A tryptophan, set in a loop just ahead of a pair of cysteines, was the most distinctive residue of this site on the redoxin domain protein from Chitinophaga pinensis. The binder was a nanobody (VHH) of 116 residues. All structures and binding outcomes here were predicted by computer, and none was measured experimentally.

Target sequence: MEHSLILFKRKLLPSLKYKNMKLILTLALMSSLIFEVKGHINRKILNYSILAADSTITPELPLKDIKGNNISLSAFKGKIVFINFWATWCSPCVAEMATINKLKQSFNNNDSIVFLLVDIEEDIQKANAFLINNKYDLDVYEYAAKRLLPEEFLGNGIPVSVVLDRKGNIRLRFDGPKDYTSTQIKKSLTDLIEKGE

Starting nanobody: EVKLVESGGGLVQPGGSLRLSCAASGSTKPFYYAGWYRQTPGKQRDLVADILAGGSTYYGDSVKGRFTISRDNTKNTVYLQMNSLKPEDTAVYYCYGLFYYGHLYWGQGTQVTVSS

Modelled complex:
């Protein structure tokens, strides 16, 4: 009984050890799959890991405002930063923009959060004209590097929004077009503001 | 479905040259951004070079002056001319393209090996 029970115990799934081993195996499989699996699954796993770990190093994001002044992300440290990456030729980017404007307006009396519309085009005046013509109260910046956005921001393309905490770490990521009037999205931003992170 | 296919990789001696090509199929529009990353095992990917629809180019510091990126929109193809190759240029080179509908695609990679 002792000998058979020892072998049986090694194959059994004890509730506590099984939970810990299942979590460890799940994390190991997710790590391994990041190298081997298709981009959709890898992106989902990576996004959850980034949100949970809070350890992603945020790359530099050189920006210019509509007057041509150089702006860096460090200028916004101490605030929650909502960043949307878009282009005027990007139909899904344009389609979500009204919901971003409504989300931004719901925080107009809160100086703990800023909203940055980062245009990836070489013509910020065209991007700004788009916002003015649609009567959006949004601030546009040009991505000034003249190269592909860092992978930490861009992921699989635009539109993409990221939210930085007060230390400049990426805490939230929204890939593809979203309805930013969602109470769940607004709650996520409010939670970050209230936690002081 | 958009596919990116790299070609032109291989083994070359130090000081030699290679020309990489990346052809897109399945898209009726050209690249907006197109370019090349490279991956050495165990390291993060390096941005090598890219080119925008308007012709603006970027080069990583380690390749500037030695590599030239170009594009042919009629063939929906981007090229990387690599001159004065060094052993540290040894990597898998991945083509990428951001298309006008906002999606980013990657090629499967082509090996470049610079060795005596």
């Amino acid at each position: 009984m002792e000998h058979s029970l020892i072998l049986f115990k090694r194959k059994l799934l004890p509730s506590l050890k099984y939970k810990n081993m299942k979590l460890i195996l799940t994390l190991a499989l997710m790590s391994s799959l990041i190298f081997e699996v298709k981009g959709h699954i890898n992106r989902k796993i990576l996004n959850y890991s980034i949100l949970a770990a809070d350890s992603t190093i945020t790359p530099e994001l050189p920006l210019k405002d509509i007057k041509g002044n150089n702006i860096s992300l460090s200028a916004f440290k101490g605030k929650i930063v909502f960043i949307n990456f878009w282009a005027t030729w990007c139909s899904p980017c344009v389609a979500e923009m009204a919901t971003i404007n409504k989300l931004k307006q719901s925080f107009n009396n809160n100086d703990s959060i800023v909203f940055l519309l980062v245009d990836i085009e070489e013509d910020i005046q065209k991007a700004n004209a788009f916002l003015i013509n649609n009567k959006y109260d949004l601030d546009v910046y040009e991505y000034a590097a003249k190269r592909l956005l860092p992978e930490e921001f861009l992921g699989n393309g635009i539109p993409v929004s990221v939210v930085l905490d007060r230390k400049g770490n990426i805490r939230l990521r929204f890939d593809g077009p979203k309805d930013y009037t969602s109470t769940q999205i607004k709650k996520s931003l409010t939670d970050l503001i209230e936690k002081g992170e | 479905e958009v596919k990116l296919v790299e070609s032109g990789g291989g083994l070359v001696q130090p000081g030699g040259s290679l020309r990489l090509s990346c052809a897109a199929s399945g898209s009726t529009k050209p690249f907006y951004y197109a370019g090349w990353y490279r991956q050495t095992p165990g390291k993060q990917r390096d941005l090598v070079a890219d080119i925008l629809a308007g012709g603006s180019t970027y080069y990583g510091d380690s390749v500037k002056g030695r590599f030239t990126i170009s594009r042919d929109n009629t063939k929906n193809t981007v090229y990387l001319q690599m001159n004065s190759l060094k052993p540290e240029d040894t990597a898998v080179y991945y083509c990428y393209g951001l298309f006008y509908y906002g999606h980013l695609y990657w090629g499967q990679g082509t090996q470049v090996t610079v060795s005596s």

Numbering runs sequentially along each chain, without an antibody numbering scheme. The site consisted mostly of target loops, including W89, I120 to E122, A145 to L148 and G155 to I158, along with helical L154. The nanobody met it with its three variable loops (CDR1, CDR2 and CDR3) and some framework residues. Each round made paired mutations in the working design, the best nanobody so far, and was judged against it.

## Round 1: L52Y+L104R

In CDR2, L52 rested against the target's E122. In CDR3, L104 lay on the target's L154 and N156 and shared a backbone hydrogen bond with N156.

Computed binding went down sharply, and the starting nanobody remained the working design. The variant could not be placed reliably on the target. A charged arginine may have suited the surface around L154 poorly, or tyrosine may have fitted badly at 52.

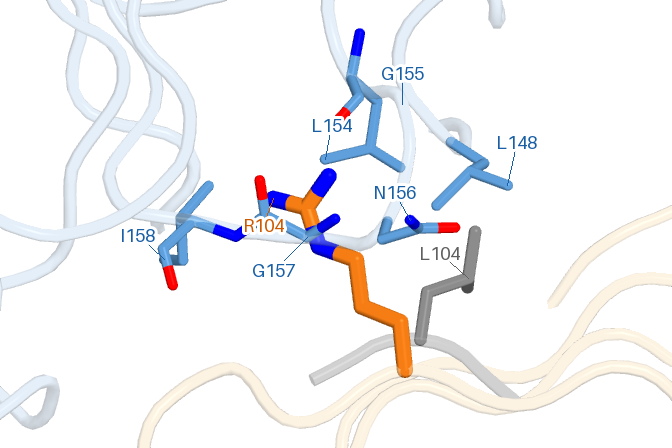
L104R laid onto the earlier pose near target L148, L154 and N156, with the old side chain gray, the new one orange and target residues blue. Dashes in these pictures mark polar contacts in a single prediction; only those that persist from model to model count as bonds in the text.

## Round 2: Y58V+L98V

Y58 in CDR2 both leaned on the target's R147 and hydrogen-bonded to it. L98 in CDR3 only grazed target I120 and G157.

The pair was predicted to diminish binding greatly and was dropped. No dependable complex emerged. Valine has neither a ring to lay against arginine nor a hydroxyl, so losing Y58 was a plausible cause, though L98 may have supported its own loop.

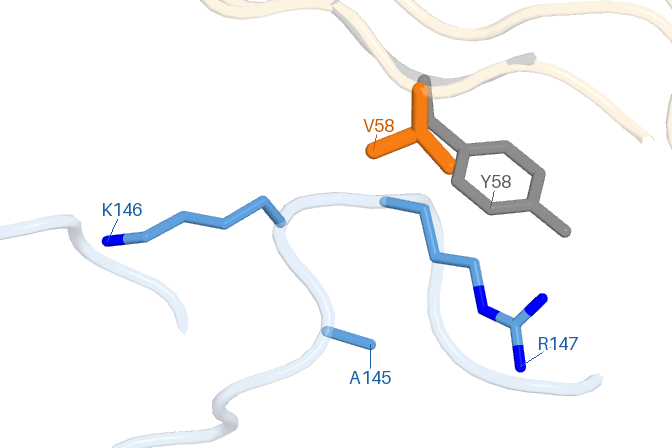
Y58V laid onto the earlier pose, beside target A145, K146 and R147.

## Round 3: Y96F+Y100V

Both tyrosines belonged to CDR3: Y96 sat against the target's L148, and Y100 against its W89.

A large fall in computed binding left the working design unchanged. F96 still met L148, and binder L52 picked up target K146, but V100 made no lasting contact with the target. This suggested that valine was too short to reach the tryptophan, although the missing hydroxyl at 96 could also have mattered.

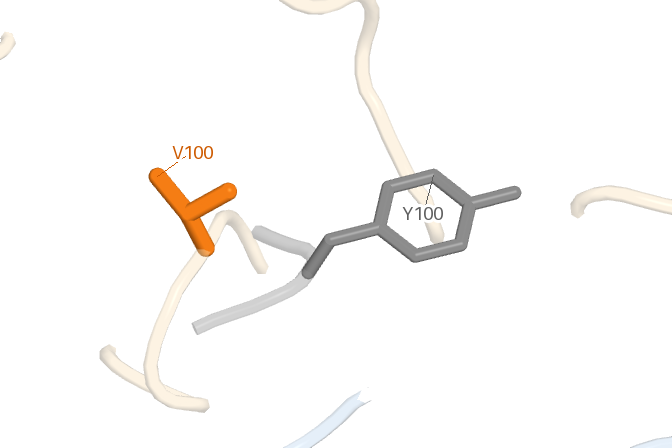
Y100V with the old binder laid onto the new pose, where no target residue was near enough to draw.

## Round 4: S56P+F99Y

S56 in CDR2 hydrogen-bonded to the target's E122, while F99 in CDR3 brushed its W89.

Computed binding went down, and neither mutation was kept. Y99 remained marginal, P56 hardly reached E122, and the salt bridge from framework R45 to target E151 disappeared. Proline cannot donate a hydrogen bond and restricts the backbone, which may have unsettled CDR2.

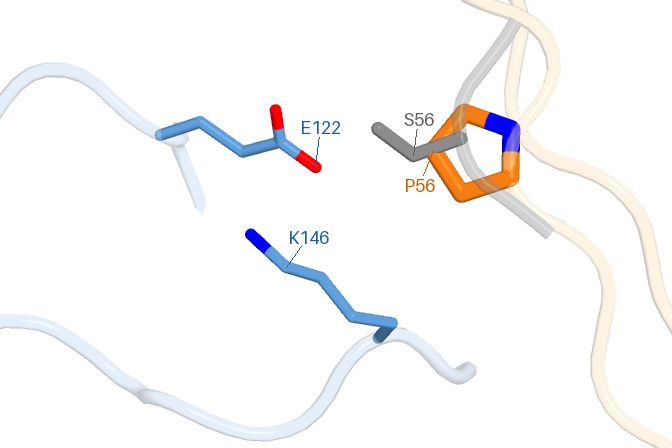
S56P beside target E122 and K146.

## Round 5: Y100F+L104Q

These mutations replaced the CDR3 tyrosine lying on target W89 and the leucine lying on target L154 and N156.

They were predicted to diminish binding severely and were discarded. The variant had no trustworthy placement. Phenylalanine preserved the ring at 100, so suspicion fell more on the polar glutamine, which echoed L104R, but neither mutation was tested alone.

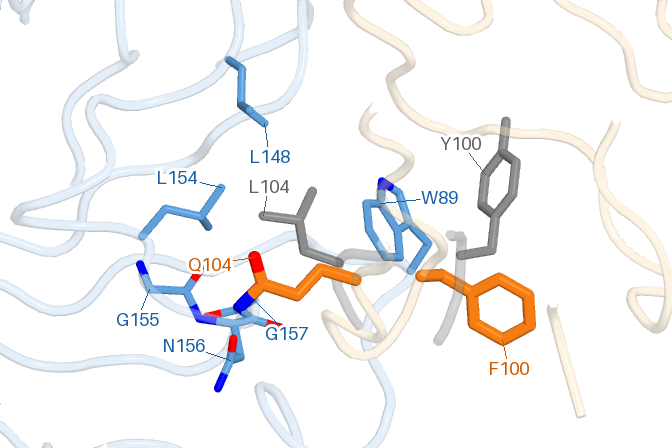
L104Q and Y100F laid onto the earlier pose, near target W89, L148, L154 and N156.

## Round 6: S56Q+Y96E

S56 had supplied a hydrogen bond to target E122, and Y96 had covered target L148.

Computed binding went down, so the starting design stayed. The nanobody settled differently, with Q56 skimming target K146 and E96 scarcely meeting L148. Binder Y32 gained a hydrogen bond to the I120 backbone and binder D50 traded packing for a salt bridge with R147, but the Y33 contact with R147 and the R45 salt bridge were lost. Glutamate was probably a poor cover for a hydrophobic leucine.

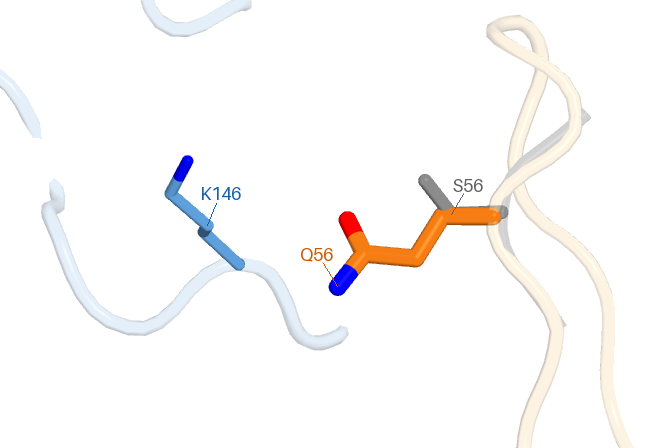
S56Q near target K146, with the old binder laid onto the new pose.

## Round 7: D50E+G102L

D50 in CDR2 lay against the target's R147 and hydrogen-bonded to the backbone of its L148. G102 in CDR3 made a backbone-to-backbone hydrogen bond with target I158.

This pair sent computed binding far down and was rejected. No credible binding arrangement was found. Glycine permits close backbone approach, which leucine may have obstructed; the longer acid at 50 could also have been at fault.

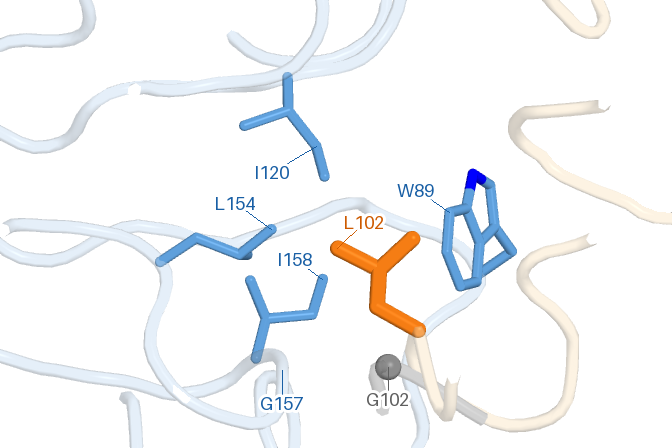
G102L among target W89, I120, L154, G157 and I158.

## Round 8: Y33Q+L52R

Y33 in CDR1 rested on the target's R147 and L148, and L52 on its E122.

Together the mutations were predicted to boost binding, and the variant became the working design. Q33 kept the L148 contact and hydrogen-bonded to the R147 backbone. R52 stayed against E122 while bonding to the backbone of target I120, A145 and R147. Binder Y58 also gained target K146, while D50 lost its bond to L148. Loops often expose backbone carbonyls, and the new hydrogen-bond donors may have suited them, though the credit belonged to the pair.

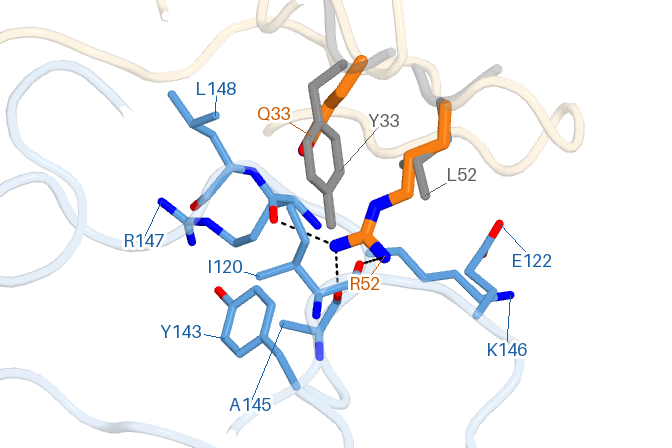
L52R and Y33Q beside target I120, E122, A145, R147 and L148.

## Round 9: R52Y+G102L

The new R52 bridged the backbone of target I120, A145 and R147, and G102 paired with the backbone of target I158.

Computed binding went down steeply, and the round 8 design stood. The complex could not be modelled with any certainty. Both substitutions had already appeared in unplaceable variants with other partners, so crowding at either position remained a possible cause.

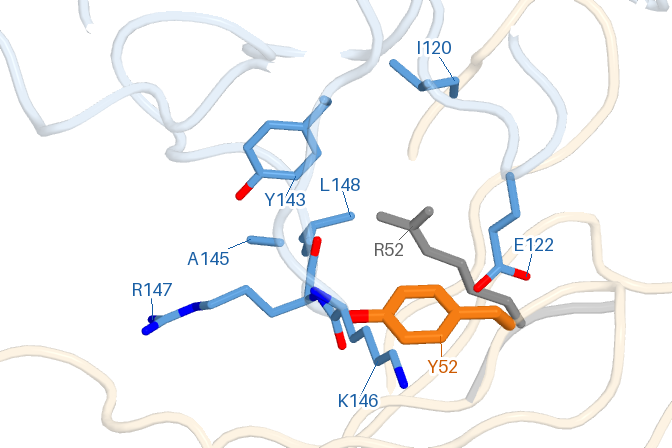
R52Y laid onto the earlier pose, near target I120, E122, A145 and R147.

## Round 10: F99M+Y101D

Both CDR3 residues were peripheral: F99 grazed the target's W89, and Y101 grazed W89 and P92.

Computed binding went up, and both mutations joined Q33 and R52 in the working design. M99 and D101 still made only glancing contact with W89, so the contacts did not explain the gain. An effect on the loop's own shape was one possibility.

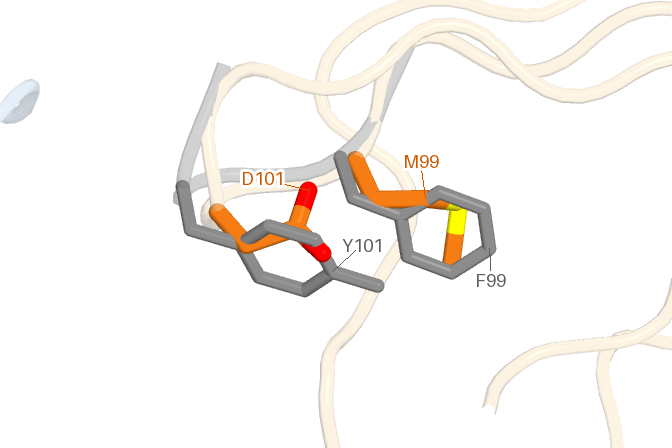
Y101D and F99M with the old binder laid onto the new pose, with no target residue close enough to draw.

## Round 11: Y58R+L104N

In the working design, Y58 lay along target K146 and R147 and hydrogen-bonded to R147. L104 touched target L148, L154 and N156.

The changes were predicted to diminish binding greatly and were not adopted. In a displaced pose, R58 stayed against K146 and R147 and bonded to the K146 backbone. N104 held on to N156 and bonded to the backbone of G155 and G157, but left both leucines. Binder Y32, Q33 and R52 also lost contacts, despite gains that included an R52 salt bridge to E122. New hydrogen bonds apparently could not offset lost hydrophobic contact, and arginine at 58 added positive charge beside basic residues.

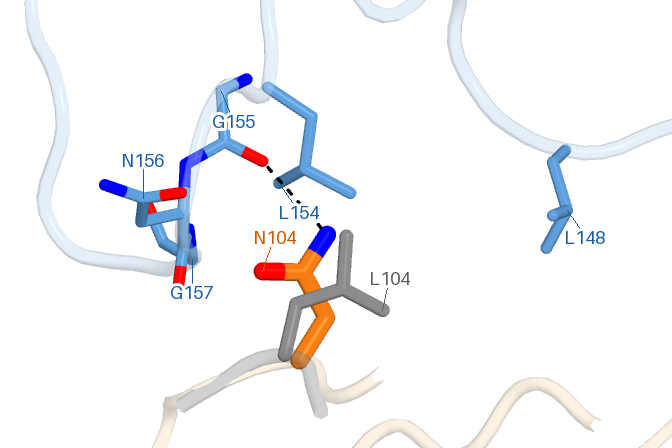
L104N beside target L148, L154, G155, N156 and G157.

## Round 12: Q33N+Y100W

Q33 bonded to the backbone of target R147 and touched L148, while Y100 lay against target W89.

Computed binding went down, and the round 10 design was retained. W100 still met W89, and N33 still met L148 but lacked the backbone bond. The shorter amide may have fitted less well, though this round could not separate the two mutations.

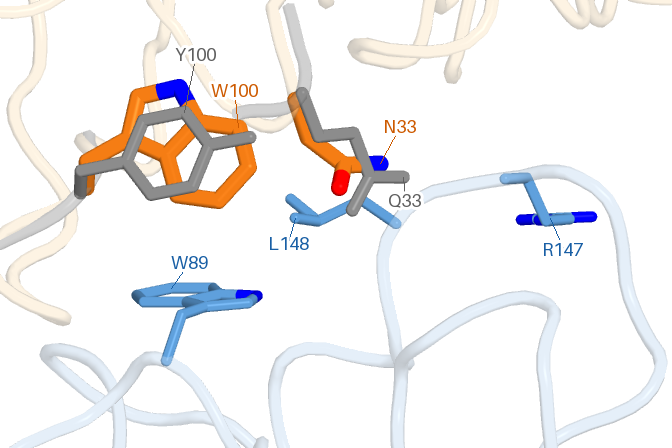
Q33N and Y100W with target W89, R147 and L148.

## Round 13: G54S+H103G

G54 in CDR2 lay at the fringe of target E122, and H103 in CDR3 at the fringe of target N156 and G157.

Computed binding held about level, so the working design stayed. S54 added a hydrogen bond to E122, and G103 just brushed N156. An exposed hydrogen bond competes with water, which may explain why it brought no evident benefit.

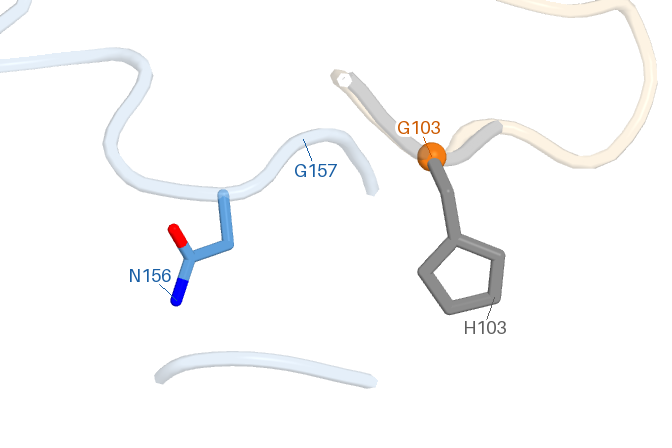
H103G near target N156 and G157.

## Round 14: S56R+M99F

S56 hydrogen-bonded to the target's E122, and M99 lightly touched its W89.

The pair was predicted to leave binding essentially unchanged and was not carried forward. The nanobody repositioned: R56 and R52 formed salt bridges with E122, and Y58 hydrogen-bonded to it. Meanwhile, Y32, Q33 and R52 lost bonds to the target backbone, so gains and losses may have cancelled. The restored F99 remained peripheral, hinting that methionine was not essential.

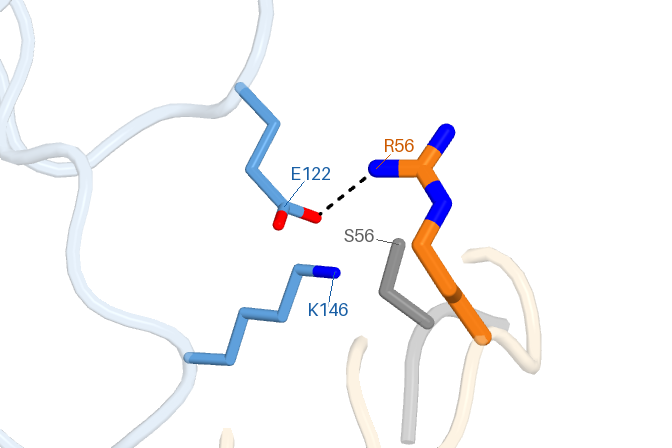
S56R beside target E122 and K146.

## Round 15: R52T+D101E

R52 now bonded to the backbone of target I120 and A145 and rested on E122. D101 grazed target W89.

There was little change in computed binding, and the working design was kept. T52 lay against E122 and hydrogen-bonded to it, E101 skimmed W89, P92 and I158, and Q33 lost its bond to R147. A small polar side chain could apparently stand in for arginine, so those backbone bonds seemed dispensable.

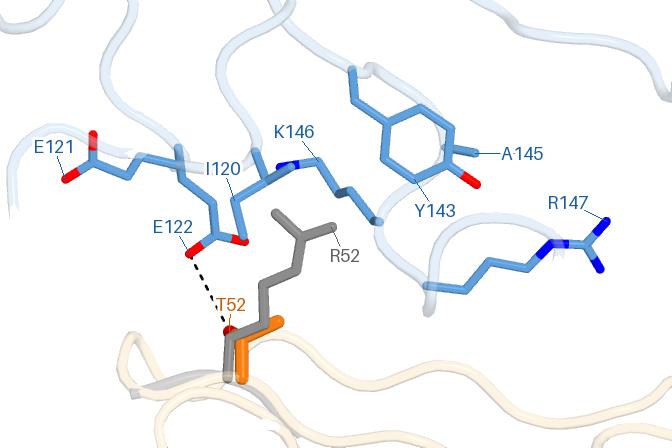
R52T among target I120, E122, A145 and R147.

## Round 16: D50W+L104E

D50 sat against the target's R147. L104 covered target L148, L154 and N156, with its backbone bonded to N156.

Computed binding went down heavily, and the pair was set aside. The pose moved, and W50 left R147 to bond with the K146 backbone. E104 kept L154 and N156 but lost L148, while binder Y32 came away from I120 and Q33 lost its R147 bond. The bulky tryptophan may have displaced the nanobody, and an acid probably suited the leucine patch poorly.

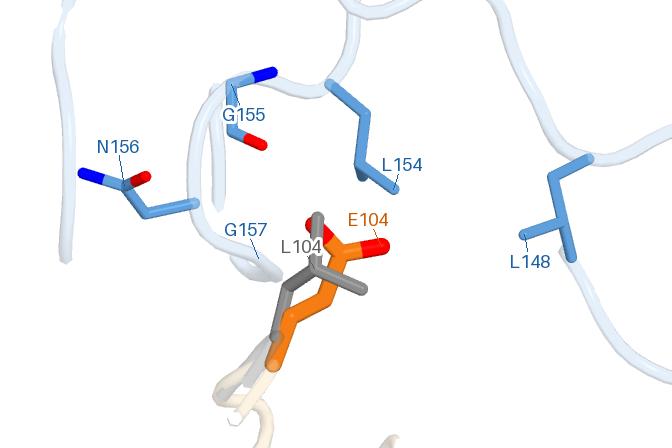
L104E beside target L148, L154 and N156.

## Round 17: T57G+Y100W

T57 in CDR2 only just reached the target's K146, and Y100 rested on its W89.

Computed binding stayed roughly the same, leaving the working design in place. G57 had no persistent target contact, and W100 maintained the contact with W89. Binder D50 regained its bond to the L148 backbone and R52 formed a salt bridge with E122, while Y32, Q33 and S56 lost hydrogen bonds. Tryptophan thus seemed tolerable at 100, pointing toward Q33N in round 12, although loss of the backbone bond alone could not explain that decline.

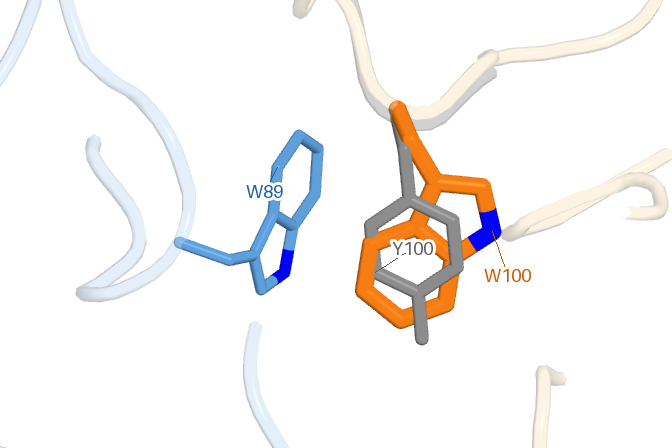
Y100W against target W89.

## What the predictions favored

The best design came from round 10 and carried Y33Q+L52R+F99M+Y101D. Its predicted binding was far above that of the start, and its interface was modelled with confidence.

Final nanobody: EVKLVESGGGLVQPGGSLRLSCAASGSTKPFYQAGWYRQTPGKQRDLVADIRAGGSTYYGDSVKGRFTISRDNTKNTVYLQMNSLKPEDTAVYYCYGLMYDGHLYWGQGTQVTVSS

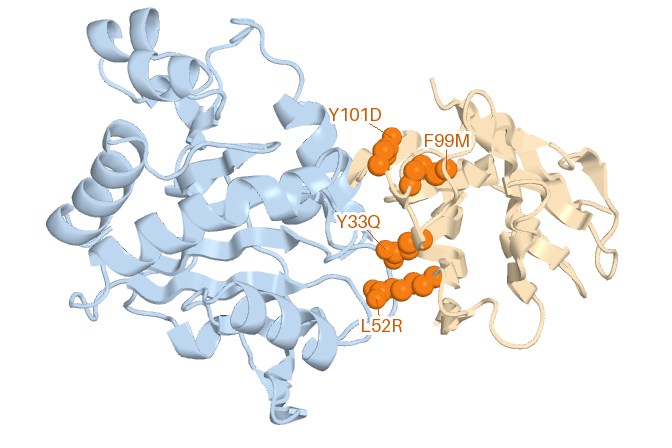
The whole final complex, with the target pale blue, the binder pale orange and side chains differing from the start as orange spheres.

On the CDR3 side, the predictions favored hydrophobic cover: leucine at binder 104 against target L148, L154 and N156, and a ring at 96 against L148. Target W89 was met by binder Y32 and a large aromatic at 100, either tyrosine or tryptophan. Glycine at 102 appeared to suit the backbone pairing with target I158.

Around target I120, E122 and A145 to R147, they favored hydrogen-bond donors: glutamine at binder 33, arginine or threonine at 52, and serine or arginine at 56. Binder L47, D50 and Y58 lay against R147, and every variant altering D50 or Y58 lost much predicted binding.

Because mutations came in pairs, the warnings were inferences. The predictions argued against polar or charged residues at 104, leucine at 102, tyrosine at 52, proline at 56, an acid at 96 and a small side chain at 100. Extra hydrogen bonds or salt bridges did not reliably raise computed binding, least of all when the target's leucines lost their hydrophobic partner.